# Antibody Fv substitutions against a glutaredoxin domain-containing protein

Target, a glutaredoxin domain-containing protein: MTNVATVYSTTTCPYCTMMKNYLTEQNIEFEEVLLTTEEEKKKLVEETGQMGVPQTKLNGKWILGFNPEAVQEALKG

Starting Fv, numbered sequentially along each chain: VH: EVQLVQSGAEVKKPGSSVKVSCKASGGFDDDSLISWVRQAPGQGLEWMGGIFPLLGITNYAQKFQGRVTITADESTSTAYMELSSLRSEDTAVYYCARGDWFDFYIASWGQGTLVTVSS VL: NFMLTQPHSVSESPGKTVTISCTRSSGSIRYYFVYWYQQRPGSAPTTVIYRDDNRSSGVPDRFSGSIDSSSNSASLTISGLKTEDEADYYCQSEDFRSNEIVFGGGTKLTVL

All structures and binding changes here are computed predictions rather than measurements.

## Heavy-chain Asn59→Asp, light-chain Phe33→Trp

In the starting design, heavy-chain Asn59 touches target Met51, and light-chain Phe33 lies against target Pro14, Tyr15 and Met18. Introduced together, the substitutions are predicted to loosen binding.

Trp33 keeps the same partners, including a backbone hydrogen bond with target Tyr15. Asp59 has no stable contact, however, and heavy-chain Trp101 loses target Val53. The lost packing may be responsible, although neither substitution is tested alone.

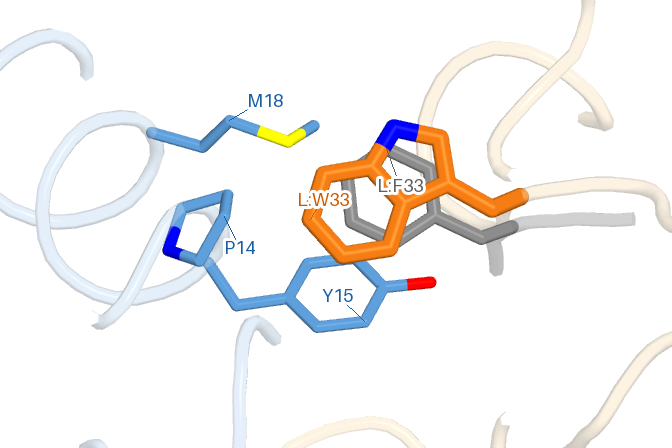
Light-chain Phe33→Trp is shown with the old side chain gray, the new one orange, and target Pro14, Tyr15 and Met18 blue. Here and below, any dashes link polar atoms that lie close in one sampled model; the discussion ignores those that don't recur across predictions.

## Heavy-chain Asp30→Tyr, light-chain Phe33→Tyr

Heavy-chain Asp30 only grazes target Lys41, while light-chain Phe33 covers target Pro14, Tyr15 and Met18. This candidate is modelled as a far weaker binder than the current lead, still the starting design.

No reliable pose emerges, so contacts cannot explain the loss.

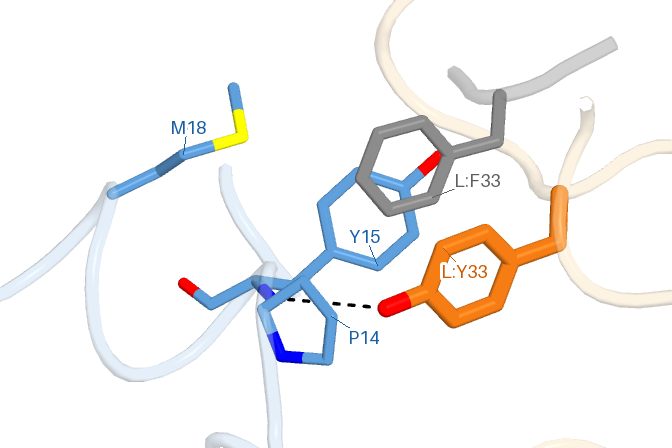
Light-chain Phe33→Tyr appears with target Pro14, Tyr15 and Met18.

## Heavy-chain Asp30→Ser, light-chain Tyr31→Asn

Heavy-chain Asp30 sits just within reach of target Lys41, and light-chain Tyr31 rests on target Phe66 and Pro68. Against the target, this candidate is predicted to perform better, and it becomes the current lead.

Ser30 hydrogen-bonds to target Lys41, while Asn31 retains only target Phe66. The new bond may help, as may removing a negative charge near target Glu38.

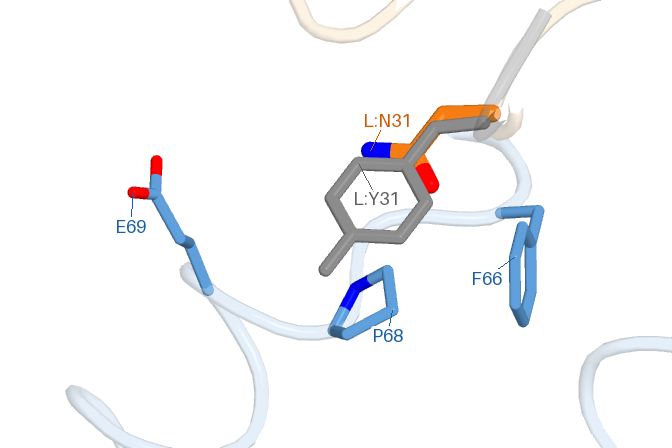
Light-chain Tyr31→Asn appears with target Phe66, Pro68 and Glu69.

## Heavy-chain Ile57→Lys and Trp101→Ile

Ile57 in CDR-H2 contacts target Val45 and Met51. Trp101 in CDR-H3 spans target Lys41, Val45, Met51, Gly52 and Val53. In the model, this candidate looks like a far worse binder than the current lead.

Lys57 keeps only target Met51, Ile101 merely brushes the surface, and heavy-chain Leu55 and Asn59 lose their packing. Isoleucine probably cannot fill the space occupied by the broad indole ring.

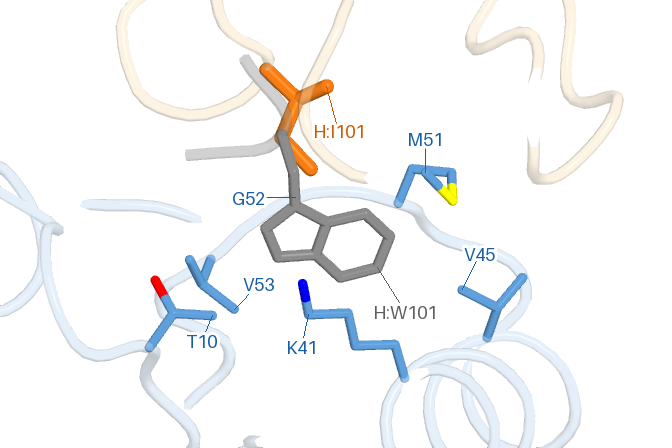
Heavy-chain Trp101→Ile appears with target Thr10, Lys41, Val45, Met51, Gly52 and Val53.

## Heavy-chain Leu54→Val and Gly56→Asp

In CDR-H2, Leu54 touches target Glu38, and Gly56 has no consistent partner. The prediction for this pair is enhanced binding, and both substitutions carry forward.

Val54 still touches target Glu38, and Asp56 makes no lasting contact, so the contacts leave the gain unexplained.

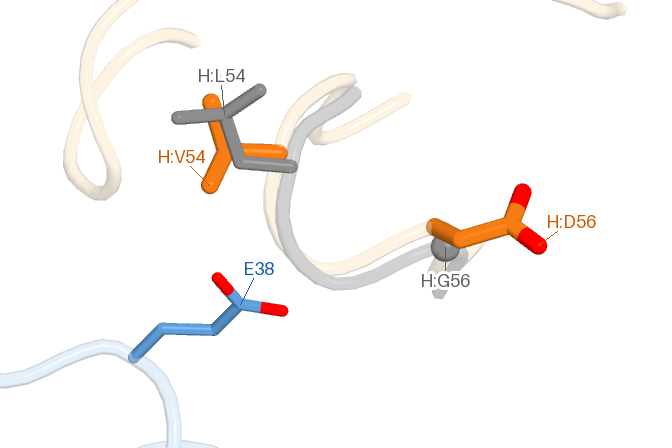
Heavy-chain Leu54→Val and Gly56→Asp appear with target Glu38.

## Heavy-chain Phe52→Leu and Thr58→Ala

In the same loop, Phe52 leans on target Met51, while Thr58 has no steady partner. With these substitutions, predicted affinity increases, and the candidate becomes the current lead.

Leu52 keeps target Met51, which Ala58 just reaches. Heavy-chain Ser30 gains target Glu38, heavy-chain Ile57 gains target Lys42, and light-chain Asn31 gains target Pro68, although heavy-chain Asp103 eases off target Tyr15. Smaller side chains may let neighbouring residues settle closer.

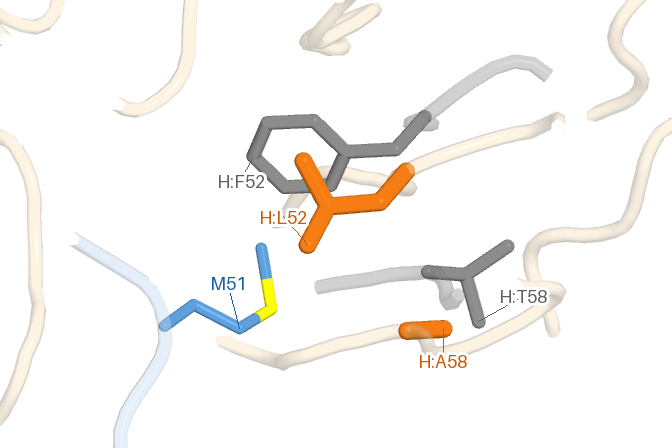
Heavy-chain Phe52→Leu and Thr58→Ala appear with target Met51.

## Heavy-chain Leu55→Ser, light-chain Asn31→Leu

Heavy-chain Leu55 lies along a target helix at Glu38, Lys41 and Lys42, and light-chain Asn31 meets target Phe66 and Pro68. Engineered into the current lead, the pair is expected to loosen binding greatly.

Leu31 keeps both partners. Ser55 trades its packing for a hydrogen bond to target Glu38, and heavy-chain Trp101 loses target Val45. The helix's charged side chains have hydrocarbon stems, which may prefer a nonpolar neighbour.

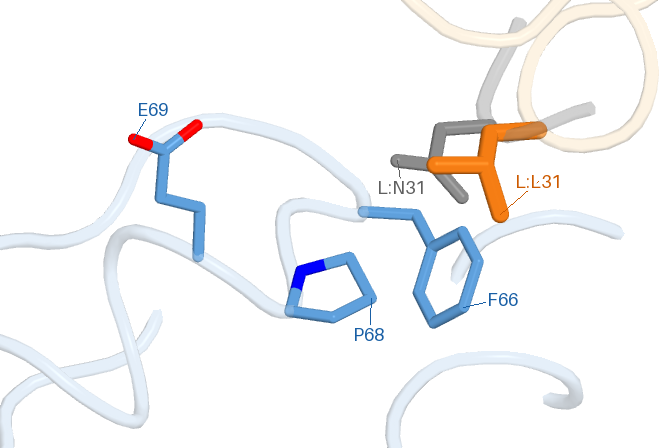
Light-chain Asn31→Leu appears with target Phe66, Pro68 and Glu69.

## Heavy-chain Ser30→Asp, light-chain Phe96→Tyr

Heavy-chain Ser30 touches target Glu38 and hydrogen-bonds to target Lys41. Light-chain Phe96 in CDR-L3 contacts target Tyr15, Leu64, Gly65 and Phe66. This candidate is computed to be a weaker binder than the current lead.

Asp30 forms a salt bridge with target Lys41. Tyr96 reaches target Asn67 and hydrogen-bonds to the target backbone at Phe66, but leaves Tyr15. Heavy-chain Ile57 and Trp101 also give up some helix contact. Polar groups must shed water to pair, so the new bonds may not repay the lost packing.

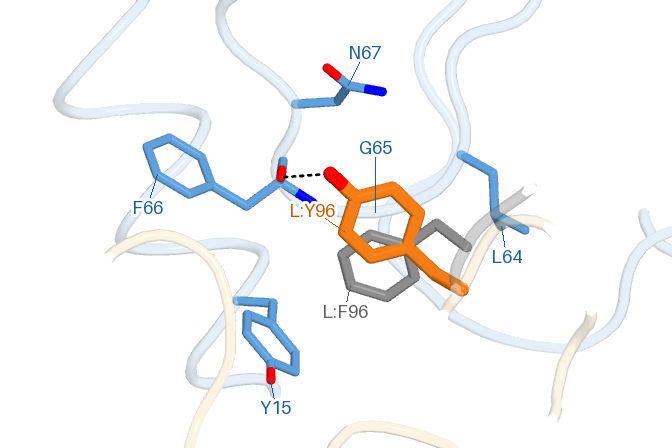
Light-chain Phe96→Tyr appears with target Tyr15, Leu64, Gly65, Phe66 and Asn67.

## Heavy-chain Trp101→Ile and Asp103→Glu

Trp101 now contacts target Thr10, Lys41, Val45, Gly52 and Val53, while Asp103 skims target Pro14 and Tyr15. Against the target, this candidate is predicted to perform far worse than the current lead.

Glu103 settles against target Pro14, but Ile101 reaches only target Met51, and heavy-chain Leu55 and Ile57 both lose target Lys42. The missing indole is again the likelier cause.

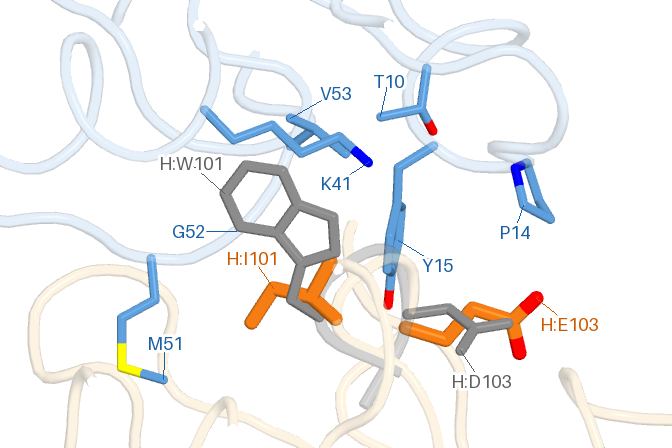
Heavy-chain Trp101→Ile and Asp103→Glu appear with target residues including Pro14, Tyr15, Lys41 and Met51.

## Heavy-chain Phe102→Gly and Asp103→Glu

Phe102 covers target loop residues Thr12 and Cys13, and Asp103 lightly touches target Pro14 and Tyr15. As modelled, this candidate looks like a worse binder than the current lead.

Glu103 rests on target Tyr15, while Gly102 makes only glancing contacts. With no side chain, glycine probably leaves the target loop uncovered.

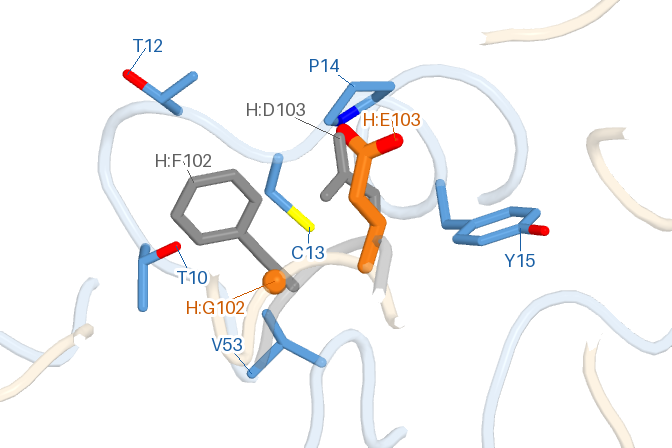
Heavy-chain Phe102→Gly and Asp103→Glu appear with target residues including Thr12, Cys13, Pro14 and Tyr15.

## Heavy-chain Trp101→Ile and Phe102→Gly

Trp101 bridges the target's Lys41–Val45 helix segment and its loop at Gly52 and Val53, while Phe102 meets target Thr12 and Cys13. The predicted call is sharply reduced binding relative to the current lead.

Ile101 contacts only target Met51, and Gly102 barely reaches the surface. A new hydrogen bond from light-chain Asn99 to target Gln50 apparently cannot compensate for both aromatic side chains.

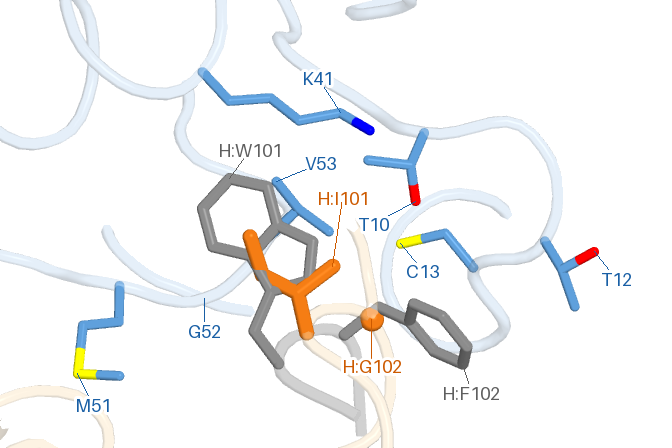
Heavy-chain Trp101→Ile and Phe102→Gly appear with target residues including Thr12, Cys13, Lys41 and Met51.

## Heavy-chain Ile57→Lys and Phe104→Pro

Ile57 sits against target Lys42 and Val45, and Phe104 grazes target Met51. Built into the current lead, the pair is predicted to roughly preserve binding, and it is not carried forward.

Lys57 lies along target Val45, Gly49 and Met51, and Pro104 brushes target Tyr15. Lysine's long stem may stand in for isoleucine, while Phe104 has little contact to lose.

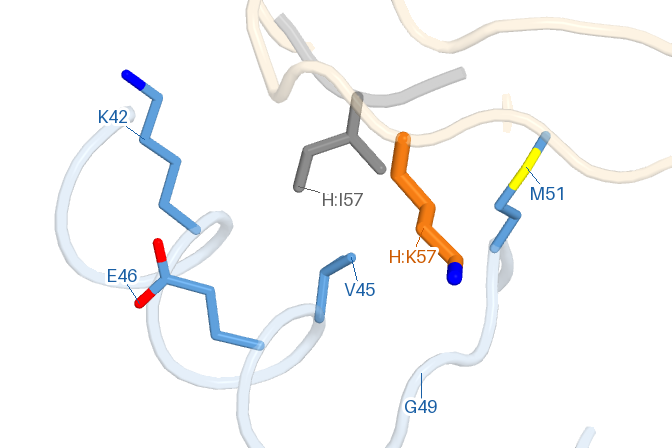
Heavy-chain Ile57→Lys appears with target Lys42, Val45, Glu46, Gly49 and Met51.

## Heavy-chain Ile57→Lys and Trp101→Ile, revisited

This pair returns with the revised CDR-H2 in place. Ile57 touches target Lys42 and Val45, and Trp101 touches target Thr10, Lys41, Val45, Gly52 and Val53. The candidate is expected to be a weaker binder than the current lead.

Lys57 hydrogen-bonds to the backbone of target Gly49, but Ile101 retains only target Gly52. Since the preceding candidate tolerates Lys57, losing tryptophan is the more plausible cause.

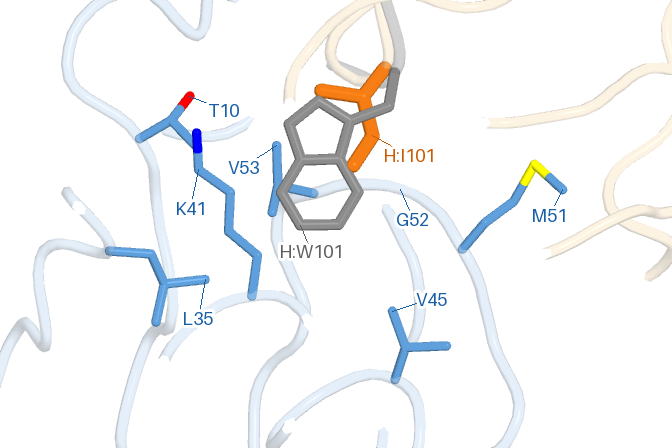
Heavy-chain Trp101→Ile appears with target residues including Thr10, Lys41, Val45, Gly52 and Val53.

## Heavy-chain Leu55→Ala and Ile57→Lys

Leu55 contacts target Glu38, Lys41 and Lys42, and Ile57 contacts target Lys42 and Val45. After both substitutions, computed affinity roughly holds, and the current lead stays.

Ala55 meets target Lys42 and Val45, Lys57 again bonds to the backbone of target Gly49, and heavy-chain Trp101 gains target Leu35. Unlike serine, alanine keeps nonpolar contact with the helix, which may explain its tolerance, though the accompanying substitutions differ.

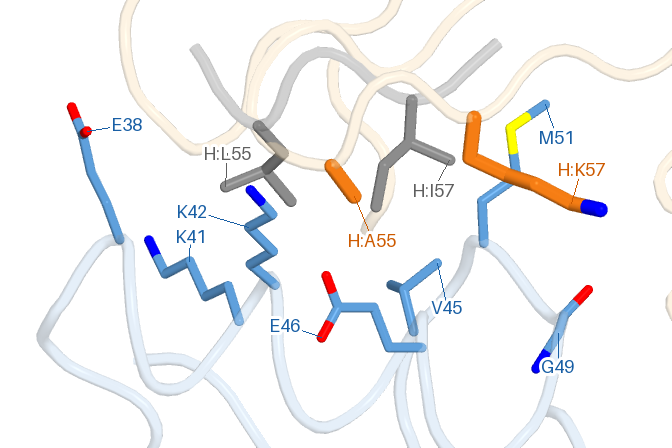
Heavy-chain Leu55→Ala and Ile57→Lys appear with target residues including Glu38, Lys42, Val45 and Gly49.

## Light-chain Phe33→Arg and Phe96→Ile

Both phenylalanines touch target Tyr15. Phe33 also covers target Pro14 and Met18, and Phe96 covers target Leu64 through Phe66. Against the target, this candidate is predicted to perform far worse than the current lead.

Arg33 keeps target Tyr15 and hydrogen-bonds to the backbone of target Val53. Ile96 keeps target Leu64 and forms a backbone hydrogen bond with target Gln50. The changed partners suggest a shifted pose whose new bonds do not replace the aromatic packing.

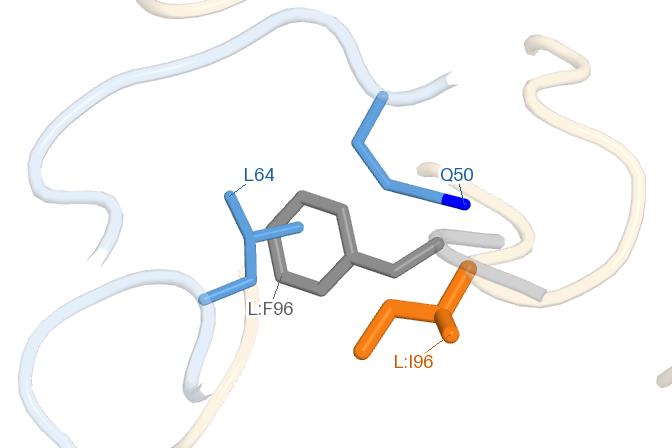
Light-chain Phe96→Ile appears with target Gln50 and Leu64, with the previous binder overlaid on the new pose.

## The final design and what the predictions favor

The best design combines heavy-chain Asp30→Ser, Phe52→Leu, Leu54→Val, Gly56→Asp and Thr58→Ala with light-chain Tyr31→Asn. Its interface is confidently modelled, and its predicted binding is far better than the starting design's.

Final sequence: VH: EVQLVQSGAEVKKPGSSVKVSCKASGGFDSDSLISWVRQAPGQGLEWMGGILPVLDIANYAQKFQGRVTITADESTSTAYMELSSLRSEDTAVYYCARGDWFDFYIASWGQGTLVTVSS VL: NFMLTQPHSVSESPGKTVTISCTRSSGSIRNYFVYWYQQRPGSAPTTVIYRDDNRSSGVPDRFSGSIDSSSNSASLTISGLKTEDEADYYCQSEDFRSNEIVFGGGTKLTVL

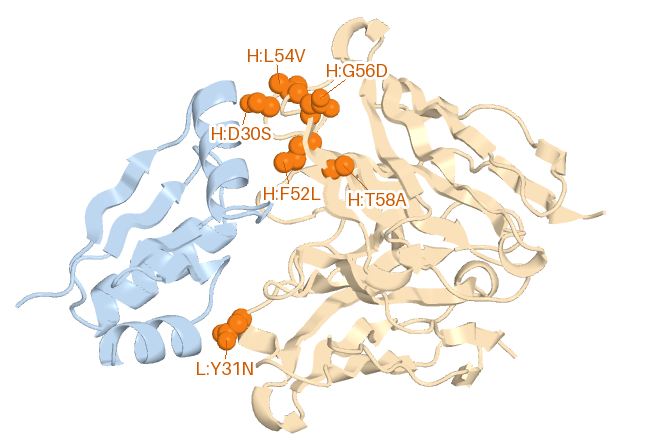
The whole final complex shows the target in pale blue, the binder in pale orange, and side chains changed from the start as orange spheres.

Every candidate pairs substitutions, so preferences at single positions remain inferences. The predictions favor an aromatic core: heavy-chain Trp101 between the target's helix and Gly52–Val53, heavy-chain Phe102 over target Thr12 and Cys13, and light-chain Phe33 and Phe96 around target Tyr15.

Around that core, they favor heavy-chain Ser30 and Asp31 as hydrogen-bond and salt-bridge partners for target Lys41, and light-chain Asn31 beside target Phe66. Aliphatic side chains suit heavy-chain positions 52, 54 and 55, while position 57 appears to accept isoleucine or lysine. The predictions argue against serine at heavy-chain position 55, against shrinking heavy-chain Trp101 or Phe102, and against replacing light-chain Phe33 or Phe96, even when new hydrogen bonds result.